Client: The target is a bacterial UPF0033 domain-containing protein: MAHKQLDVRGEICPYPMMKTVQALKRLKADDDGLEVITDHAPALETIPTQAVRLGFAAQIEEIGSPEWRITLTRSR

The starting antibody Fv is: VH: QVQLVQSGAEVKKPGASVKVSCKASGYTFTNSLIHWVRQAPGQGLEWMGRILPQFDLIKYAPRLQDRVTMTRDTSTSTVYMELSSLRSEDTAVYYCARDRLLGIKYWGQGTTVTVSS VL: DVVMTQSPLSLPVTLGQPASISCKSSQSLSLFLPMDGLNWFQQRPGQSPRRLIYEASNRSSGVPDRFSGSGSGTDFTLKISRVEAEDVGVYYCMQDLQYPLTFGQGTRLEIK

Predicted starting complex, target first:
Amino acid sequence: MAHKQLDVRGEICPYPMMKTVQALKRLKADDDGLEVITDHAPALETIPTQAVRLGFAAQIEEIGSPEWRITLTRSR
Amino acid sequence: QVQLVQSGAEVKKPGASVKVSCKASGYTFTNSLIHWVRQAPGQGLEWMGRILPQFDLIKYAPRLQDRVTMTRDTSTSTVYMELSSLRSEDTAVYYCARDRLLGIKYWGQGTTVTVSS
Amino acid sequence: DVVMTQSPLSLPVTLGQPASISCKSSQSLSLFLPMDGLNWFQQRPGQSPRRLIYEASNRSSGVPDRFSGSGSGTDFTLKISRVEAEDVGVYYCMQDLQYPLTFGQGTRLEIK
């Protein structure tokens, strides 16, 4: 599995989105994507919308209350 | 190839509503933002809002938020924009546009909406 | 809202001569990201807009290299090194850094 991991729990706007965009842009060509862990509910809108614009598909899984895993995978 | 095909021209009276469709093909529909942008005759471009169909995540332009509704039907790969309480100044060409892979690039052909009494 | 101001609004140009269009934003477009959220579109008469430039300076695929974008922060420029007849139309800048997305007023390029 070549997803890089990013833990942004404890952070609030704009930092979860901002750090996610920065990490996506730093991915190497052979990285499949990024796995983001957040406890900030507004990130469930801001991260997928920015990731799509960078060519990544999003999957969201609630892993706790209030904790989510957002898996961002390269897609066409 | 990416295509956005919009519904046909509409003529409406003031106070009515209009619903414009935008059918997407040639890409994974749910993984792109779709924007709506309008252009009054002889005037510039005005952003109306966008939707991310996968999660039904919608953002409206503040000046239109009380009158615009965006929806999607994933089974037909179609997004809709409905504008209510039409006024003559809503006469415009309405575009949908796909935002993916470095921003807005692919546009629909436009839908002319004429509001006249 | 971020206000985008274009100049000139009307640009008559002799064929083969350069053209330059200015776009200024009311707020910096590089504030939270390492790239400027500035785009340029061309709209020929009766057609949908066509993207020329994204992220201030990157040419969209299929756009001739006589088009170039430059600038950062609040001041941006679109240049056409040698205007051709097919370049007639209206040019818009747009920022996509923050909602609502906003466009400049447009610059009408005409051959004189």
């Amino acid at each position: 599995m070549a997803h890089k991991q990013l833990d942004v729990r404890g952070e609030i706007c704009p930092y979860p989105m901002m750090k996610t965009v920065q990490a996506l842009k730093r991915l190497k060509a052979d990285d499949d994507g990024l796995e983001v862990i957040t406890d900030h509910a507004p990130a469930l809108e801001t991260i997928p919308t920015q990731a799509v614009r960078l060519g990544f598909a999003a999957q969201i899984e609630e892993i706790g209350s209030p904790e989510w895993r957002i898996t961002l995978t390269r897609s066409r | 190839q990416v295509q956005l095909v919009q519904s046909g021209a509409e003529v409406k009276k003031p106070g009515a509503s209009v619903k414009v469709s935008c059918k997407a093909s040639g890409y994974t529909f749910t993984n792109s933002l779709i924007h709506w942008v309008r252009q009054a005759p002889g005037q510039g471009l005005e952003w109306m809002g966008r939707i991310l169909p996968q999660f039904d995540l919608i953002k409206y332009a503040p000046r239109l938020q009380d009158r615009v509704t965006m929806t999607r039907d994933t089974s037909t790969s179609t997004v809709y924009m409905e504008l209510s309480s039409l006024r003559s100044e809503d006469t415009a060409v309405y575009y949908c546009a796909r935002d993916r892979l470095l921003g807005i690039k692919y546009w629909g052909q436009g839908t002319t909406v004429t509001v006249s009494s | 809202d971020v206000v985008m101001t274009q100049s000139p609004l009307s640009l008559p140009v002799t064929l083969g001569q350069p053209a330059s269009i200015s776009c200024k934003s009311s707020q910096s477009l590089s504030l939270f990201l390492p790239m400027d959220g500035l785009n340029w579109f061309q709209q020929r008469p009766g057609q949908s807009p066509r993207r020329l430039i994204y992220e201030a300076s990157n040419r969209s695929s299929g756009v001739p290299d006589r088009f170039s974008g430059s600038g950062s922060g609040t001041d941006f420029t679109l240049k056409i090194s040698r205007v051709e007849a097919e370049d007639v139309g209206v040019y818009y800048c747009m920022q996509d850094l923050q909602y609502p997305l906003t466009f400049g007023q447009g610059t009408r390029l005409e051959i004189k």

Consultant: Every structure and effect on binding here comes from computation, not experiment.

Client: Numbering each chain sequentially, the first trial changes VH phenylalanine 55 to tyrosine and arginine 100 to glutamate. Phe55 rests against target Pro48, Ala58 and Ile60; Arg100 hydrogen-bonds to target Ser75 and touches Arg76. How do you rate the pair?

Consultant: Harmful, most likely. The prediction yields no reliable pose, and neither substitution can be blamed alone. The starting design remains the incumbent.

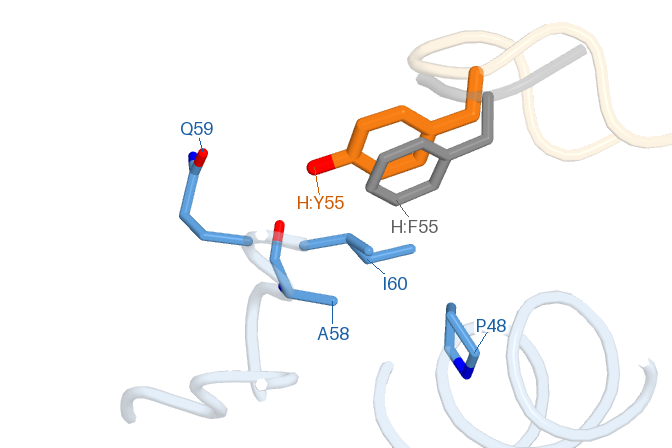
VH phenylalanine 55 (gray) to tyrosine (orange), overlaid on the earlier pose beside target Pro48, Ala58 and Ile60 (blue). These views use one predicted model apiece and draw its polar contacts as dashes; some don't hold up in repeat predictions, and the text doesn't count them.

Client: VH Asn31 grazes target Val52 and Ser75. With asparagine 31 to tryptophan, is the complex more or less stable?

Consultant: Less stable, as modelled, with uncertain placement. The large ring may not fit here.

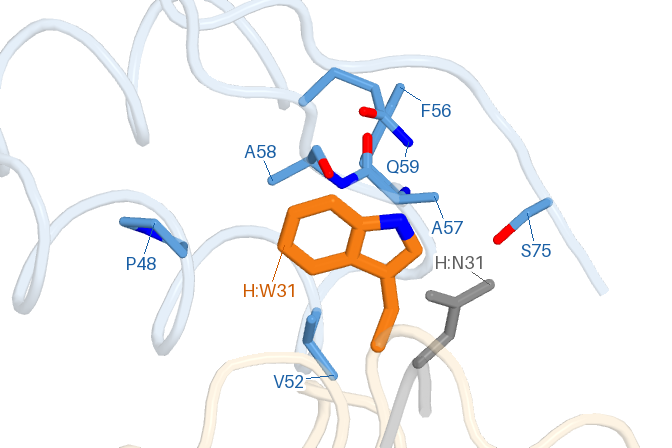
VH asparagine 31 to tryptophan, overlaid near target Val52, Ala57 and Ser75.

Client: Take VH leucine 33 to aspartate, VH arginine 100 to serine and VL methionine 35 to leucine. The originals contact target Thr49 and Arg53, Ser75 and Arg76, and Lys25, respectively. Does this strengthen, weaken or preserve binding?

Consultant: Weakens it, by this estimate, leaving no dependable pose. Burying a charge at VH 33 could be costly, but that substitution isn't isolated.

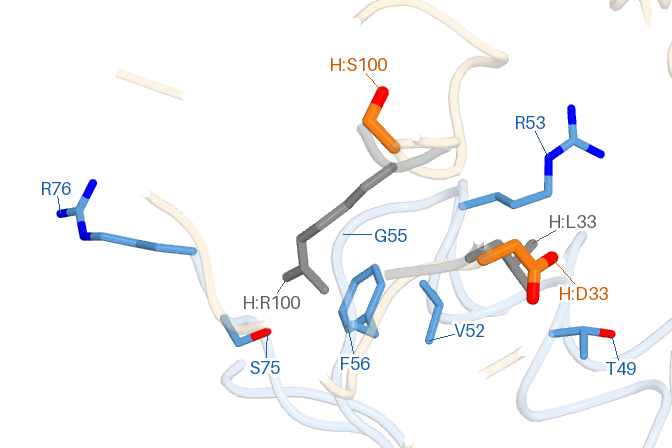
VH arginine 100 to serine and leucine 33 to aspartate, overlaid near target Thr49, Arg53 and Ser75.

Client: True or false: VH leucine 33 to isoleucine alone, at that contact with target Thr49 and Arg53, outperforms the incumbent.

Consultant: False, it is predicted to underperform, and its pose is unresolved. Both residues are hydrophobic, so leucine's shape probably matters.

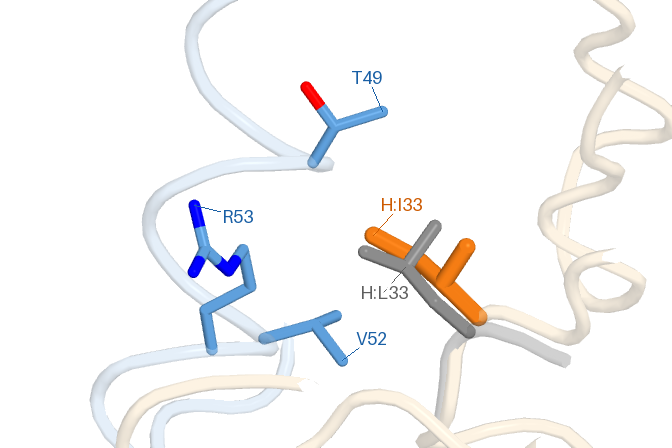
VH leucine 33 to isoleucine, beside target Thr49, Val52 and Arg53.

Client: VH Asn31 brushes target Val52 and Ser75, while VH Gln54 hydrogen-bonds to target Ala58's backbone. Do asparagine 31 to leucine and glutamine 54 to valine leave binding intact?

Consultant: No, they impair predicted binding, and no clear pose emerges. Valine's side chain cannot make that hydrogen bond, which may contribute.

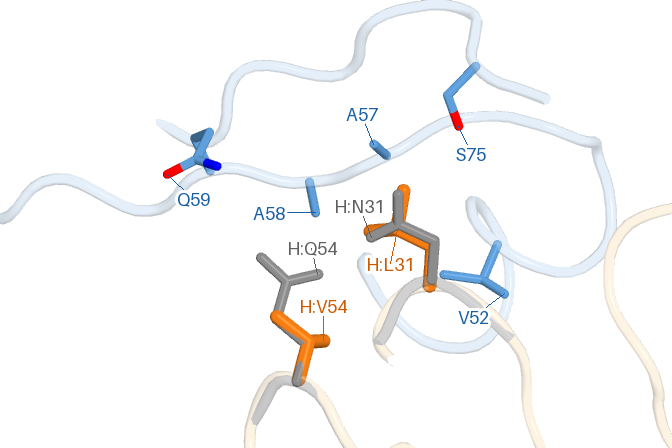
VH asparagine 31 to leucine and glutamine 54 to valine, overlaid near target Val52, Ala58 and Ser75.

Client: Consider VH serine 32 to aspartate, leucine 52 to aspartate and arginine 100 to tyrosine. Ser32 skims target Val52, Leu52 covers target Pro48, Thr49 and Val52, and Arg100 meets target Ser75 and Arg76. Is this a worse binder?

Consultant: Yes, it is expected to bind worse, with no settled pose. One plausible cause is placing carboxylates against a largely nonpolar stretch of helix.

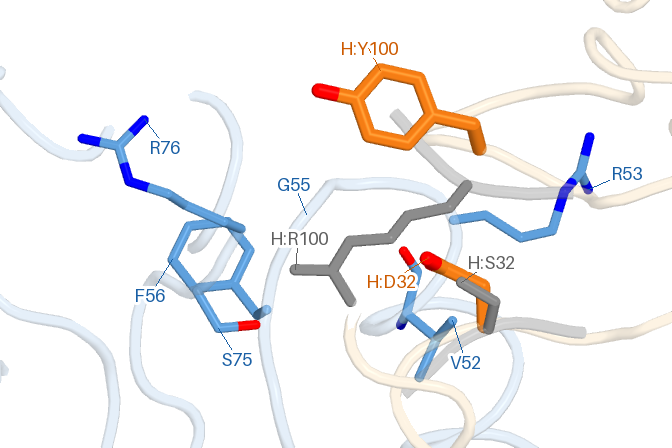
VH arginine 100 to tyrosine and serine 32 to aspartate, overlaid near target Val52, Ser75 and Arg76.

Client: Rate VH leucine 33 to serine, VH leucine 101 to arginine and VL aspartate 96 to proline. All three originals engage target Arg53, through packing, a backbone hydrogen bond and a salt bridge, respectively.

Consultant: Most likely harmful, by prediction. The new contacts are uncertain, but Arg53 presumably loses both nonpolar cover and a charge partner.

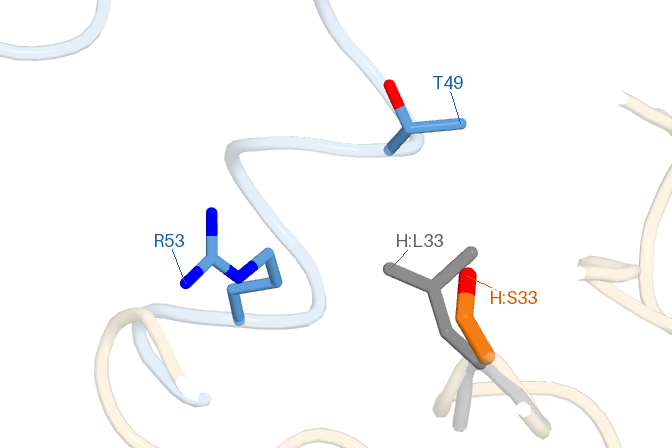
VH leucine 33 to serine, overlaid near target Thr49 and Arg53.

Client: VH Arg50 forms a salt bridge with target Glu45 and touches Thr49. What does arginine 50 to glutamate do to the complex's stability?

Consultant: The computed complex is less stable and lacks a convincing pose. Charge reversal probably turns attraction into repulsion.

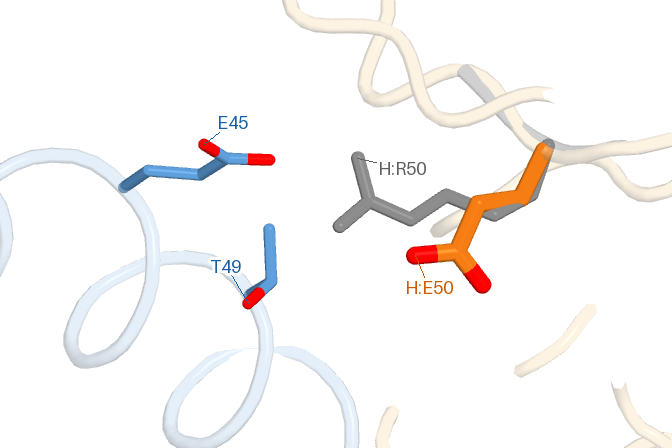
VH arginine 50 to glutamate, overlaid near target Glu45 and Thr49.

Client: VH Leu101 touches target Gly55 and bonds backbone to backbone with target Arg53. Your best estimate for leucine 101 to asparagine?

Consultant: It strengthens binding, by this estimate, and becomes the incumbent. Asn101 keeps both contacts and adds a backbone hydrogen bond to target Val52, while VH Leu57 gains contact with target Thr49. Since the new bond uses backbone atoms, asparagine may help by letting the loop settle differently.

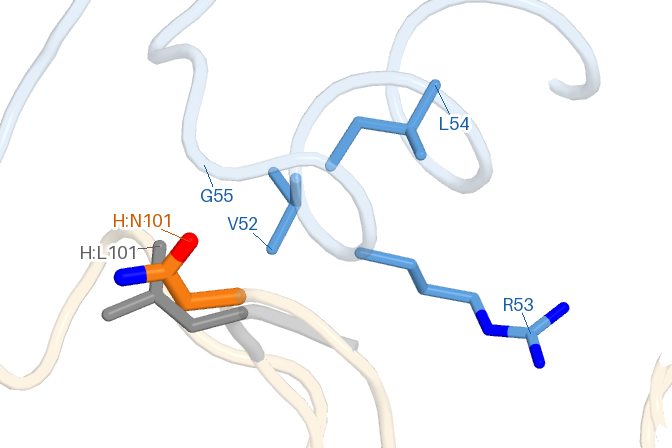
VH leucine 101 to asparagine, beside target Val52, Arg53 and Gly55.

Client: VH Pro53 has no steady target contact; VH Arg100 now touches target Val52 and Gly55 and hydrogen-bonds to Ser75 and Arg76. True or false: proline 53 to isoleucine with arginine 100 to glutamate outperforms the incumbent.

Consultant: True, by a large predicted margin, and both carry forward. Glu100 only grazes target Arg53, and Ile53 makes no lasting contact. VH Leu102 trades its backbone bond with target Arg53 for packing against Arg53 and Leu54, and VL Met35 reaches target Met17. VH Leu57 loses target Thr49, and VL Leu33 loses target Val21. The loops may be reseating, but the contacts don't explain so large a gain. Glu100 also appears in the losing first trial, so context seems to matter.

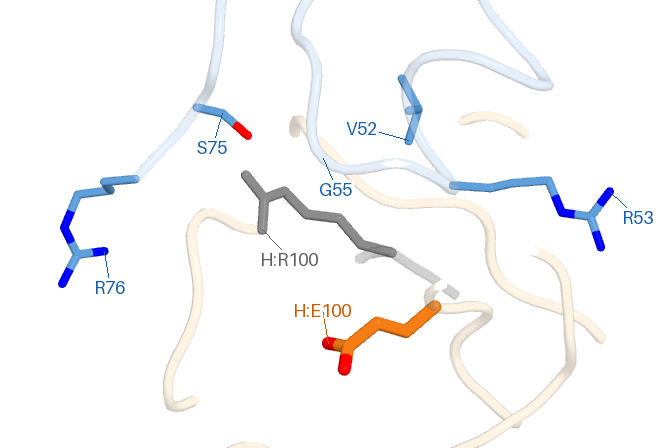
VH arginine 100 to glutamate, beside target Arg53, Ser75 and Arg76.

Client: VL Tyr99 lightly touches target Thr49. Does tyrosine 99 to glutamine leave binding intact?

Consultant: Yes, predicted binding is essentially untouched, so the incumbent stays. Gln99 has no persistent contact, while VH Lys59 gains a salt bridge with target Glu45. The ring apparently contributes little.

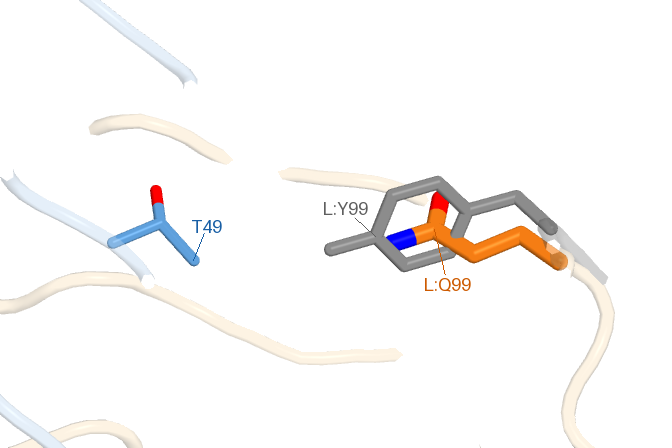
VL tyrosine 99 to glutamine, beside target Thr49.

Client: Take VH asparagine 31 to tyrosine, VH leucine 57 to arginine and VL leucine 33 to valine. Asn31 now lies against target Val52 and Ala57 and hydrogen-bonds to Ser75; Leu57 meets target Glu45; VL Leu33 grazes target Met18. Is this a worse binder?

Consultant: Yes, far worse in the prediction. Tyr31 touches target Ala57 and Ser75 without the hydrogen bond. Arg57 keeps target Glu45 and bonds to Leu44's backbone, and Val33 still grazes Met18. VH Leu33 loses target Thr49, and VL Met35 loses target Met17. The bulkier residues may displace neighbouring packing, though no single cause is isolated.

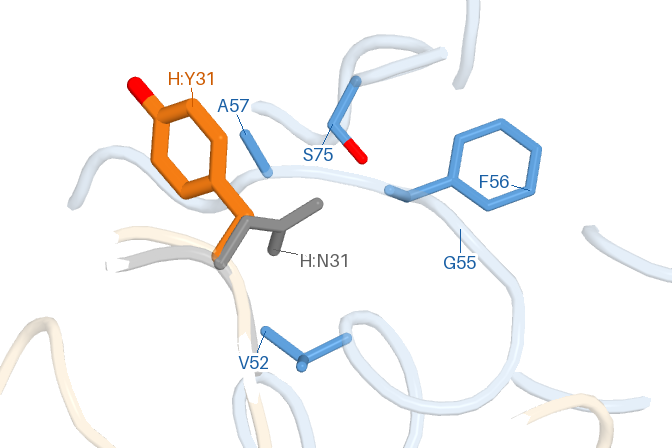
VH asparagine 31 to tyrosine, beside target Val52, Ala57 and Ser75.

Client: Rate VH asparagine 101 to glycine with VL phenylalanine 32 to leucine. Asn101 bonds to target Arg53's backbone, and Phe32 lies against target Pro14 and Met18.

Consultant: Very harmful, by prediction, with no trustworthy pose. Glycine may loosen the loop, and leucine may cover that hydrophobic patch less well.

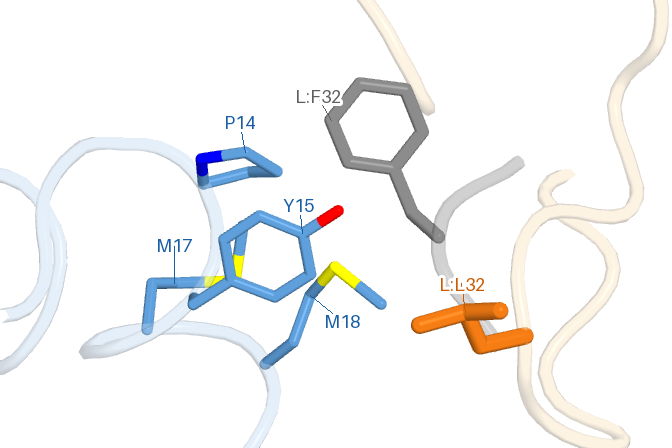
VL phenylalanine 32 to leucine, overlaid near target Pro14 and Met18.

Client: VH Asp99 forms a salt bridge with target Arg53, as VL Glu55 does with target Lys25. With aspartate 99 to tyrosine and glutamate 55 to arginine, is the complex more or less stable?

Consultant: Far less stable, as computed, and its geometry is uncertain. Removing both acidic partners is the likely reason, though their shares are unknown.

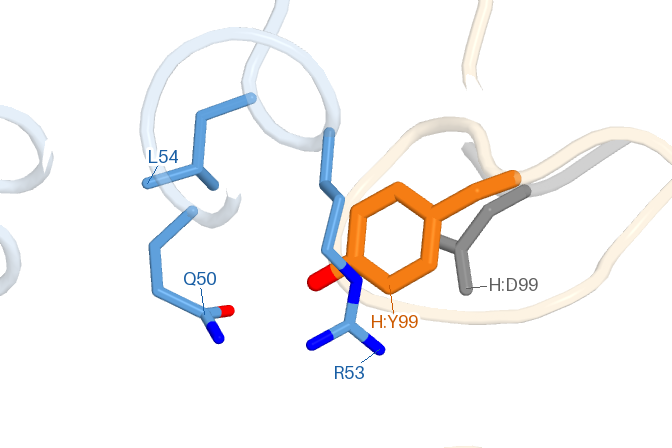
VH aspartate 99 to tyrosine, overlaid near target Gln50, Arg53 and Leu54.

Client: What is your estimate for VH tyrosine 27 to aspartate, VH leucine 57 to isoleucine and VL leucine 101 to phenylalanine? Only Leu57 steadily contacts the target, at Glu45.

Consultant: They strengthen predicted binding, giving a new incumbent. Ile57 still touches Glu45, and the others make no stable contact, so the contacts leave the gain unexplained.

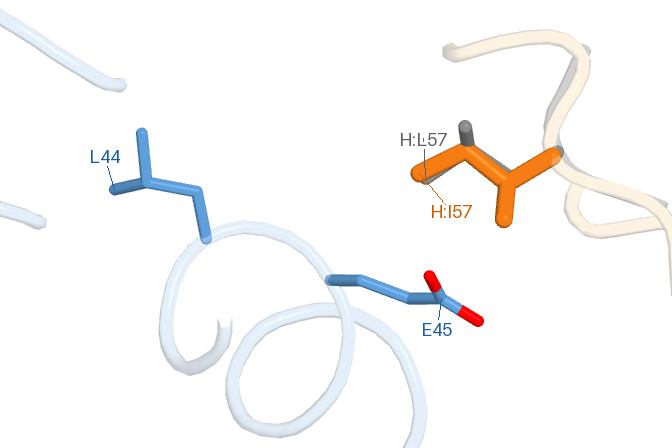
VH leucine 57 to isoleucine, beside target Leu44 and Glu45.

Client: Which design is best overall?

Consultant: The one carrying VH Asp27, Ile53, Ile57, Glu100 and Asn101 with VL Phe101. It has a confidently modelled interface and is predicted to bind far better than the start: VH: QVQLVQSGAEVKKPGASVKVSCKASGDTFTNSLIHWVRQAPGQGLEWMGRILIQFDIIKYAPRLQDRVTMTRDTSTSTVYMELSSLRSEDTAVYYCARDENLGIKYWGQGTTVTVSS VL: DVVMTQSPLSLPVTLGQPASISCKSSQSLSLFLPMDGLNWFQQRPGQSPRRLIYEASNRSSGVPDRFSGSGSGTDFTLKISRVEAEDVGVYYCMQDLQYPFTFGQGTRLEIK

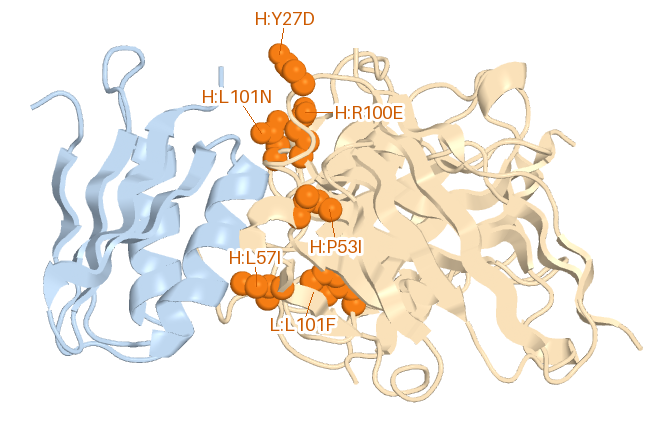
The final complex, with the target pale blue, the binder pale orange and side chains that differ from the start as orange spheres.

Client: What does this target want from a binder?

Consultant: The predictions favor surrounding target Arg53 with aspartates at VH 99 and VL 96, leucines at VH 33 and 102, and a backbone hydrogen bond from VH 101, where asparagine beats leucine. They also favor complementary charges: VH Arg50 and Lys59 for target Glu45, and VL Glu55 for target Lys25.

Hydrophobic VH Leu52 and Phe55 suit the patch around target Pro48, while VL Phe32, Pro34 and Met35 cover target Pro14, Met17, Met18 and Val21. The amides of VH Asn31 and Gln54 supply hydrogen bonds to target Ser75 and Ala58.

The predictions argue against tryptophan at VH 31, isoleucine at VH 33 and charge reversal at VH 50. Combined trials also suggest avoiding other large residues at VH 31, acids on the nonpolar contacts, and loss of the acidic partners of target Arg53 and Lys25.